The target was a bacterial DUF2442 domain-containing protein.

Target sequence: MLRPTAISVTVQKDYTLKVIFNNGETKIFDVKPYIKGSWYSRLKDFSYFSLAKADGFTVIWPDGQDICPDELYYNSVPV

Starting antibody Fv, with its heavy chain (HC) and light chain (LC) each numbered sequentially: VH: QVQLVQSGAEVKKPGASVKVSCKAFGYPFIYYYIHWVRQAPGQGLEWVGWIKAYRGRTNYAQKFQGRVTMTRDTSISTAYMELSRLRSDDTAVYYCARGKPPRNELDIWGQGTMVTVSS VL: DIQMTQSPSSVSASVGDRVTIACRASESIEDELNWYQQRPGKAPQLLIYAASSLQSGVPSRFSGSGSGTDFTLTINSLQPEDFATYYCQQDYDQNLTFGGGTKLEIK

Predicted complex (target, then binder):
């Protein structure tokens, strides 16, 4: 059984994501620990961070940054 | 239990192509990247590129751009690396390895596939 | 690409010794450095990620330190199974690069 997938995301000012999963769950994911390296440091800019989208599988950003679906679901907390 | 199992050794002539497979077991294949890393005899490790299993997006080291193609078949949890226009200095062991975004530490490695290019 | 330089290229040591291996990046990579062990004839295995975090199942005699451009791997009290080649690798950039390796040989 595959884990629930992200169908929508709302960006929050504290660098967290409110994610709605295809099983109806809404969970909060903290992105701050992942904002490292040249690839992910772009996310420090809130204007860019706020461009996050759910692609029906996970959360992605325009340049191709994404979050492993296991991380997104299991390391998030219920609303 | 989590493992990557690669196809067997290949012997090729210069100018030919080779396609190496990497089958994943024990984890949800589509959620991770597969990286390819090669090692010529007696030499160090050289990164070739990665493929995202979910949508098939790739990123190749500049040195291999135009000669390497990475693909996957999600129905059988298998990644492929094809290298064309082979030359003798492509002789190496080719490894596949799992990475997970956002970090690219390679935590699970296949056993390696020896590719020998000789005339 | 970010160049990774390891030193020494080889080192001879005895069981019980303390060994340090250096890795230098051509530009700052913050803490985005990983260490791998490769025993002869085997695939590499992850030892350390994020400069200092020990991978699950790796003995505590292994440690990593550093940030920016200069990093070290330290092995306290060498064991027979530690005689292998060690590689650093940066994942700061999406194009990964490895150091040239350090071969640790028994004296």

All structures and binding effects described here were predicted by computation, and none was measured.

## Round 1: HC position 28

With HC Pro28→Tyr in place, the binder was predicted to bind about as well as the starting design. The CDR-H1 proline had only grazed target Arg3 and Asp70, whereas tyrosine lay against target Met1 and Leu2 and hydrogen-bonded to the Met1 backbone. Chain ends are often mobile, which may have limited the value of these contacts. Proline was retained.

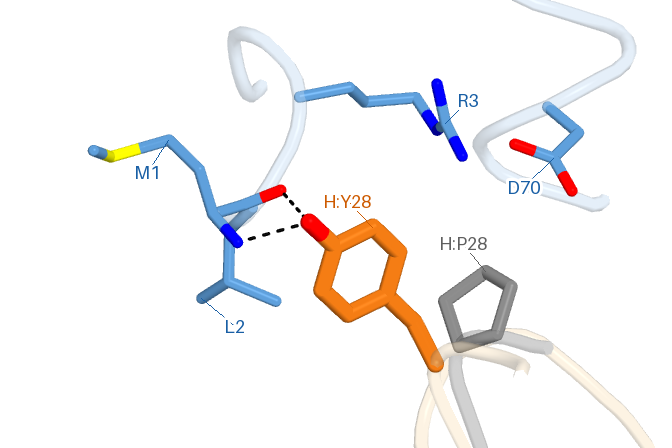
HC Pro28→Tyr, with the old side chain in gray, the new one in orange, and target Met1, Leu2, Arg3 and Asp70 in blue. Here and below, any dashes link polar atoms that lie close in one sampled model; only those that persist from model to model count as bonds in the text.

## Round 2: HC position 31

HC Tyr31→Lys had little effect on predicted binding and was not kept. The CDR-H1 tyrosine had contacted target Arg3, Phe57, Pro69 and Asp70 and hydrogen-bonded to the Arg3 backbone; lysine reached only Asp70. The binder shifted, costing HC Ile30 and Tyr32 their contacts, while HC Tyr54 gained a hydrogen bond to target Asp66 and packing against Asp66 and Ile67. These gains may have offset the losses.

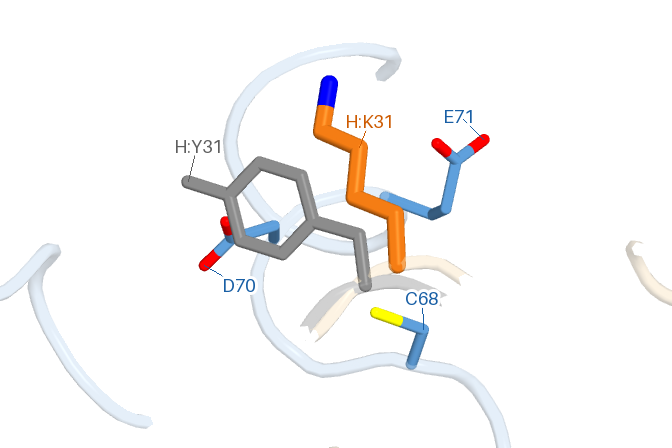
HC Tyr31→Lys near target Cys68, Asp70 and Glu71, with the old binder laid onto the new pose.

## Round 3: HC position 57

The HC Arg57→Lys variant was expected to bind about as tightly as the starting design, and was set aside. Lysine preserved the positive charge in CDR-H2 but lost arginine's hydrogen bond to the backbone of target Asp63. Elsewhere, LC Gln94 gained a hydrogen bond to target Trp39. The arginine contact appeared dispensable or readily compensated.

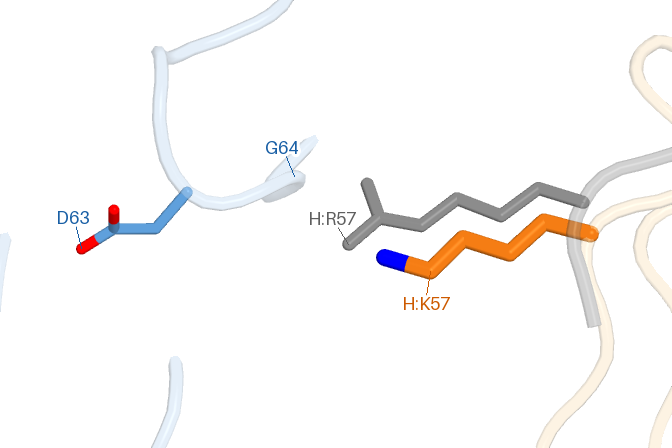
HC Arg57→Lys beside target Asp63 and Gly64.

## Round 4: HC position 30

With HC Ile30→Leu, modelled binding stayed about the same. Both isomers rested against target Phe57 from CDR-H1, suggesting that the ring accepted either aliphatic shape. LC Glu30 also gained a hydrogen bond to the backbone of target Gly37, without evident benefit. Isoleucine stayed.

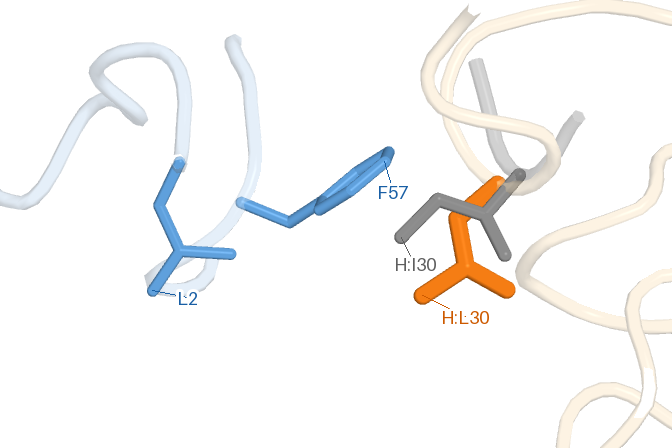
HC Ile30→Leu with target Leu2 and Phe57.

## Round 5: LC position 93

LC Asp93→Asn weakened predicted binding and was rejected. The CDR-L3 aspartate had only brushed target Ser38, and the variant could not be placed reliably on the target. Because asparagine is similar in size but neutral, the charge may have mattered, although the sparse original contact did not explain the loss.

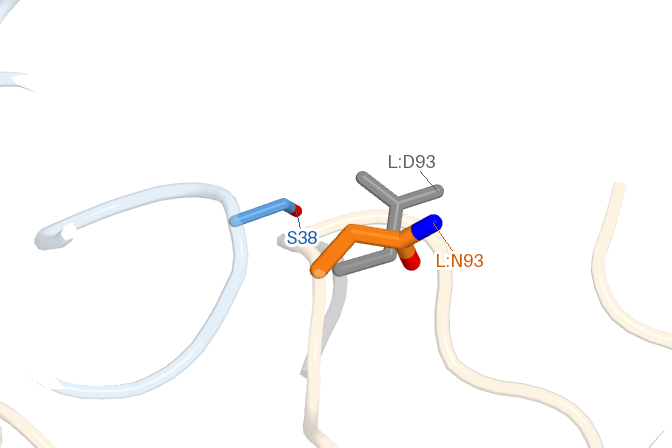
LC Asp93→Asn near target Ser38.

## Round 6: HC positions 30 and 32

The HC Ile30→Leu + HC Tyr32→Lys variant was expected to bind much as the starting design did, and was not adopted. HC Leu30 made no lasting contact with target Phe57 this time. HC Tyr32 had packed against target Cys68 and hydrogen-bonded to Asp70, whereas lysine merely skimmed Cys68. HC Tyr31 also lost its bond to the target Arg3 backbone, and HC Lys100 and Pro101 their packing against target Cys68. Why these losses cost so little was unclear.

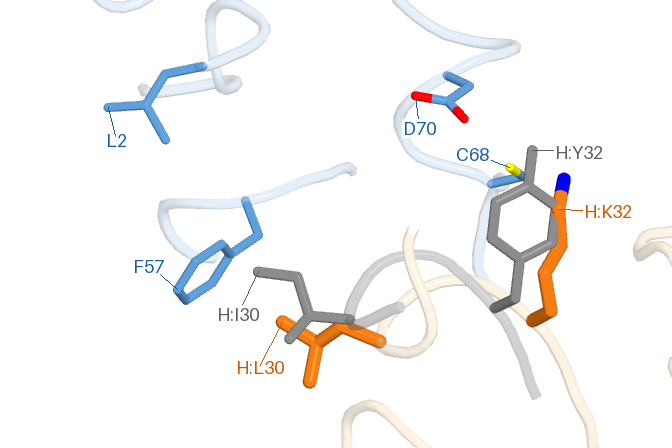
HC Ile30→Leu + HC Tyr32→Lys with target Leu2, Phe57, Cys68 and Asp70.

## Round 7: HC position 55 and LC position 92

With HC Arg55→Asn + LC Tyr92→Ser in place, predicted binding was essentially unchanged, and neither change was kept. Asparagine gave up the CDR-H2 salt bridge to target Asp55. In CDR-L3, serine lost tyrosine's packing against target Gly37 and Ser38, but preserved the backbone hydrogen bonds to Ser38 and added bonds to the Ser38 and Trp39 backbones. LC Glu30 also bonded to the target Gly37 backbone. The new polar contacts may have balanced what was lost.

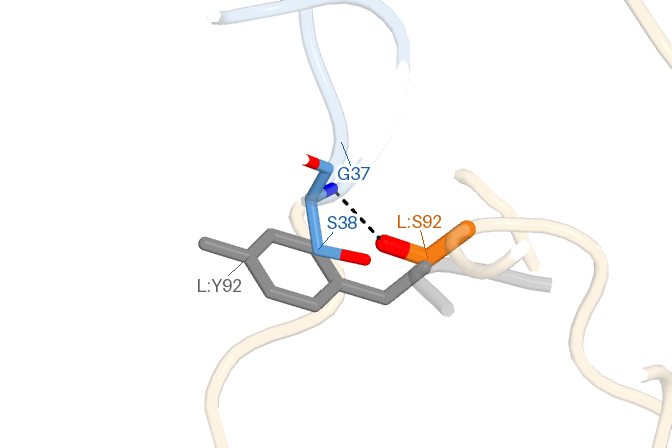
LC Tyr92→Ser beside target Gly37 and Ser38.

## Round 8: LC position 32

LC Glu32→Ala had no appreciable effect on computed binding. The CDR-L1 glutamate had made only glancing contact with target Lys36 and Gly37, and alanine made none that persisted. Despite the nearby lysine, the acidic group apparently contributed little on balance. Glutamate was retained.

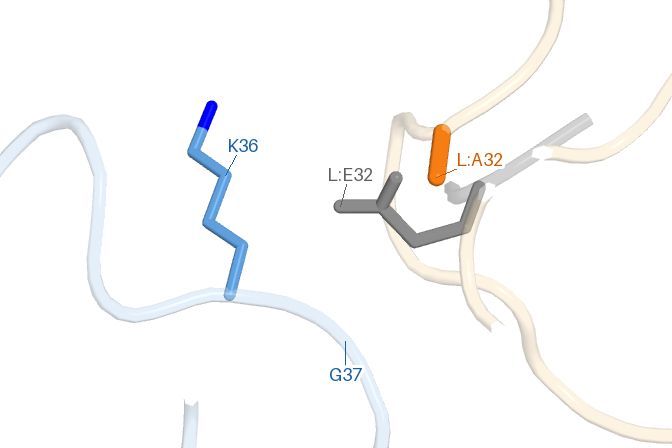
LC Glu32→Ala near target Lys36 and Gly37.

## Round 9: HC position 31 and LC position 92

The HC Tyr31→Gln + LC Tyr92→Leu variant was expected to bind more weakly than the starting design, and was discarded. It removed one ring from the target patch around Arg3, Phe57 and Pro69 and another from target Gly37 and Ser38, and no dependable model of the complex emerged. Each tyrosine had been replaced earlier without a net penalty, so either the double loss or these particular substitutes may have been responsible.

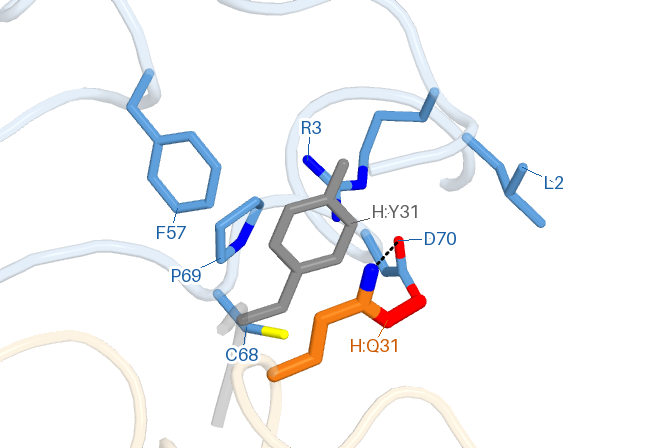
HC Tyr31→Gln with target Leu2, Arg3, Phe57, Cys68, Pro69 and Asp70.

## Round 10: HC positions 57 and 101

With HC Arg57→Ile + HC Pro101→His in place, the binder was predicted to bind better, and it became the best design so far. Isoleucine gave up the hydrogen bond to the target Asp63 backbone and found no stable partner. In CDR-H3, proline had packed only against target Cys68, whereas histidine lay along Asp66, Ile67 and Cys68 and bonded to the Cys68 backbone through both its main chain and its side chain.

Elsewhere, HC Pro28 settled against target Arg3, HC Tyr31 reached target Thr5, and LC Glu30 bonded to the target Gly37 backbone. A closer overall fit was a plausible cause, but neither change could be credited alone.

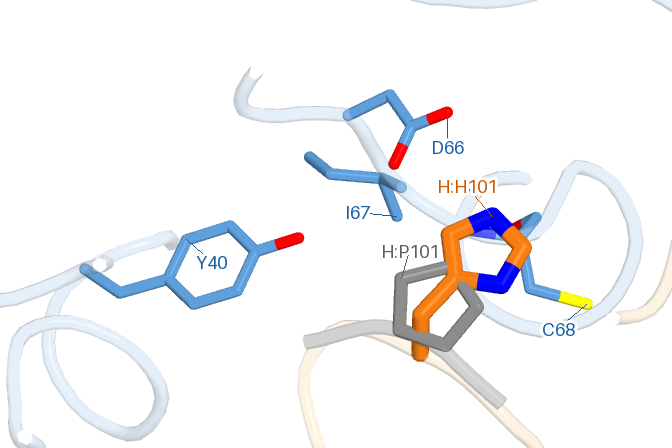
HC Pro101→His with target Tyr40, Asp66, Ile67 and Cys68.

## Round 11: HC position 102

HC Pro102→Lys greatly weakened predicted binding relative to the best design so far and was rejected. This CDR-H3 proline had nestled against target Tyr34, Tyr40 and Ile67; the lysine variant had no reliably modelled position. A compact, nonpolar ring probably suited this hydrophobic patch better than a long, charged side chain, and may also have held the loop in shape.

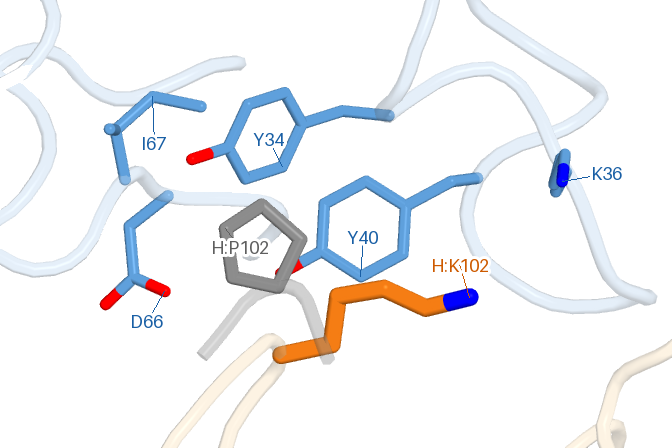
HC Pro102→Lys with target Tyr34, Lys36, Tyr40, Asp66 and Ile67.

## Round 12: HC position 30

The HC Ile30→Leu variant, made in the new background, was expected to bind about as tightly as the best design so far. As in round 4, leucine simply took over the contact with target Phe57, offering a similar hydrophobic surface. Isoleucine was again retained.

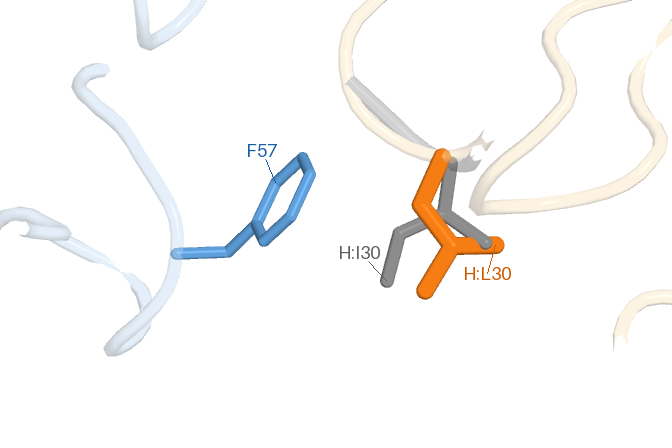
HC Ile30→Leu beside target Phe57.

## Round 13: HC position 55

With HC Arg55→Tyr, modelled binding improved, and the change was carried forward. The salt bridge to target Asp55 became a hydrogen bond to the same residue. Tyrosine may have satisfied the carboxylate with a side chain that was less flexible and cheaper to desolvate. Asparagine, tried within a pair in round 7, had neither held Asp55 nor brought a gain, suggesting that reach mattered beyond removal of the charge.

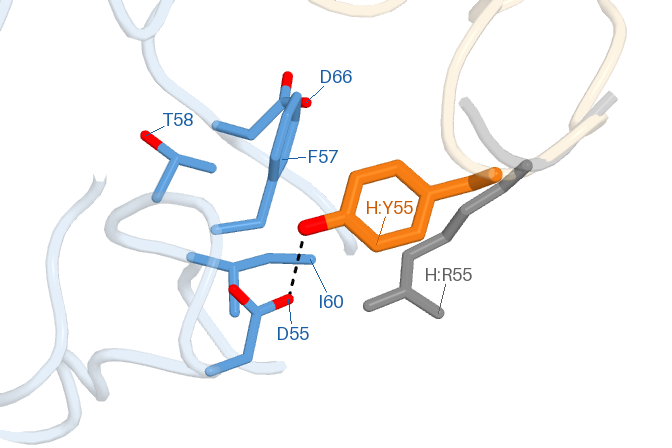
HC Arg55→Tyr with target Asp55, Phe57, Thr58, Ile60 and Asp66.

## Round 14: HC position 28

HC Pro28→Tyr left predicted binding about level with the best design so far and was not kept. In this background both residues lay against target Arg3, while HC Tyr31 lost its contact with target Thr5 in the variant. As in round 1, a larger ring near the target's N-terminus seemed to add little.

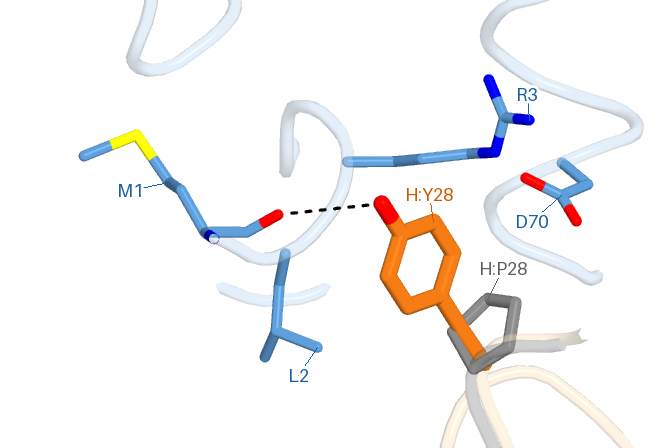
HC Pro28→Tyr with target Met1, Leu2, Arg3 and Asp70.

## Round 15: LC position 92

The LC Tyr92→Phe variant was expected to bind about as tightly as the best design so far. Phenylalanine reproduced the packing against target Gly37 and Ser38 and the hydrogen bonds to Ser38. Those bonds came from the binder's main chain, which probably made the hydroxyl unnecessary. Tyrosine stayed.

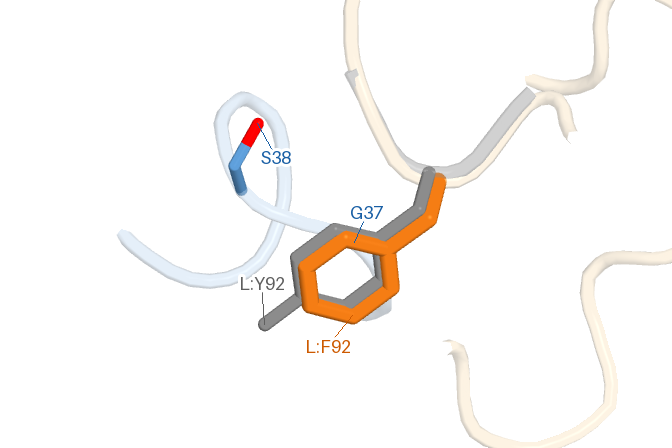
LC Tyr92→Phe beside target Gly37 and Ser38.

## Round 16: HC position 101

With the reversion HC His101→Pro in place, computed binding was about the same, and histidine was retained. Proline lost the packing against target Ile67 and the side-chain hydrogen bond, but still contacted Asp66 and Cys68 and kept the main-chain bond to Cys68. HC Lys100 also regained contact with target Cys68. Histidine was thus not essential in this background, which cautioned against attributing the round 10 gain to its side chain.

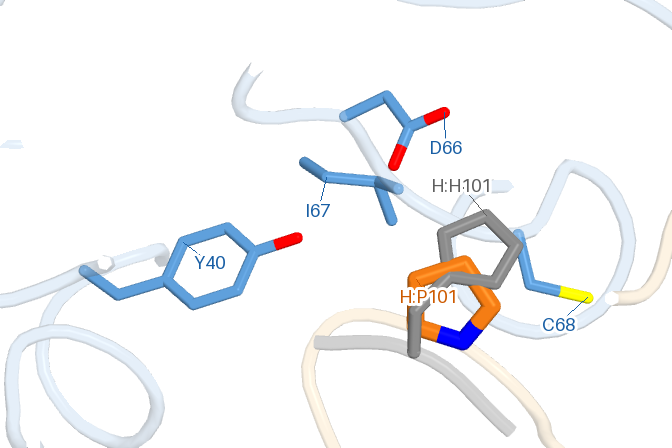
HC His101→Pro with target Tyr40, Asp66, Ile67 and Cys68.

## Round 17: HC position 31 and LC position 92

HC Tyr31→Met + LC Tyr92→Glu sharply weakened predicted binding, and the pair was discarded. Methionine still touched target Arg3, Phe57 and Pro69, but lost Thr5, Asp70 and the bond to the Arg3 backbone. Glutamate preserved the contacts with target Gly37 and Ser38 and added a bond to the Ser38 backbone. Reduced packing and a partly buried charge may both have contributed, though their effects were not separated. As in round 9, both tyrosines had been removed together.

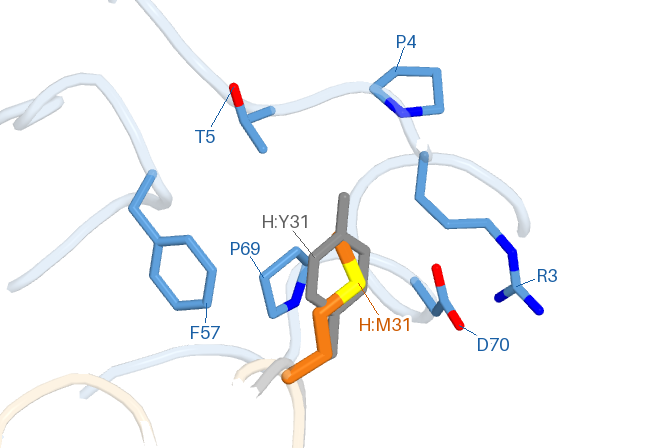
HC Tyr31→Met with target Arg3, Pro4, Thr5, Phe57, Pro69 and Asp70.

## Round 18: LC position 32

The LC Glu32→Leu variant was expected to bind more tightly than the best design so far, and was adopted. Glutamate by then packed against target Lys36, as did leucine, so the contacts alone did not explain the gain. Leucine may have better matched the lysine's aliphatic stem while LC Asp31 paired with its charge. The lack of benefit from alanine in round 8, albeit in an earlier background, was consistent with a role for nonpolar bulk.

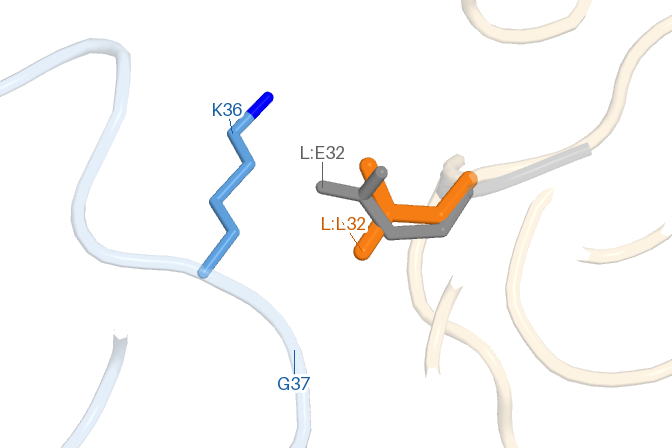
LC Glu32→Leu beside target Lys36 and Gly37.

## Resulting design and target preferences

The best design overall carried HC Arg55→Tyr + HC Arg57→Ile + HC Pro101→His + LC Glu32→Leu. It was predicted to bind far better than the starting design, with a confidently modelled interface.

Final sequence: VH: QVQLVQSGAEVKKPGASVKVSCKAFGYPFIYYYIHWVRQAPGQGLEWVGWIKAYYGITNYAQKFQGRVTMTRDTSISTAYMELSRLRSDDTAVYYCARGKHPRNELDIWGQGTMVTVSS VL: DIQMTQSPSSVSASVGDRVTIACRASESIEDLLNWYQQRPGKAPQLLIYAASSLQSGVPSRFSGSGSGTDFTLTINSLQPEDFATYYCQQDYDQNLTFGGGTKLEIK

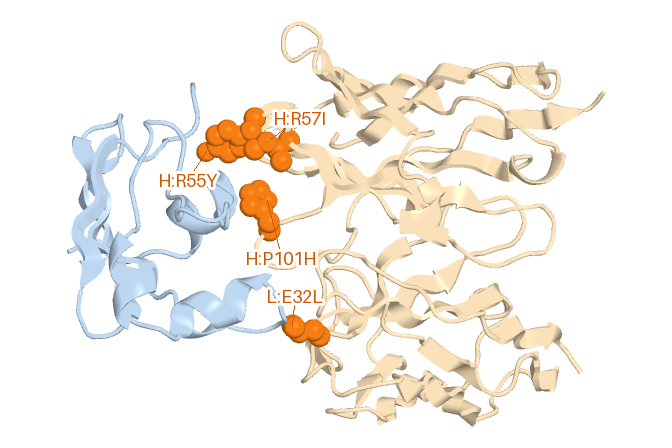
The whole final complex, with the target in pale blue, the binder in pale orange and the side chains that differ from the start as orange spheres.

The predictions favored a compact proline at HC 102 against target Tyr34, Tyr40 and Ile67, a hydrogen-bonding tyrosine at HC 55 facing target Asp55, and a nonpolar leucine at LC 32 along target Lys36. HC Ile57 and His101 were favored as a pair, although proline later served about as well at HC 101, also bonding through its backbone to target Cys68. Aromatic rings suited HC 31, against target Arg3, Phe57 and Pro69, and LC 92, against target Gly37 and Ser38, while HC 30 accepted isoleucine or leucine. Salt bridges from HC Lys52, HC Lys100 and LC Asp31 to target Asp66, Glu71 and Lys36, respectively, were present in both the starting and final models but were never tested by substitution.

The predictions argued against lysine at HC 102, asparagine in place of LC Asp93, and replacing the rings at HC 31 and LC 92 together.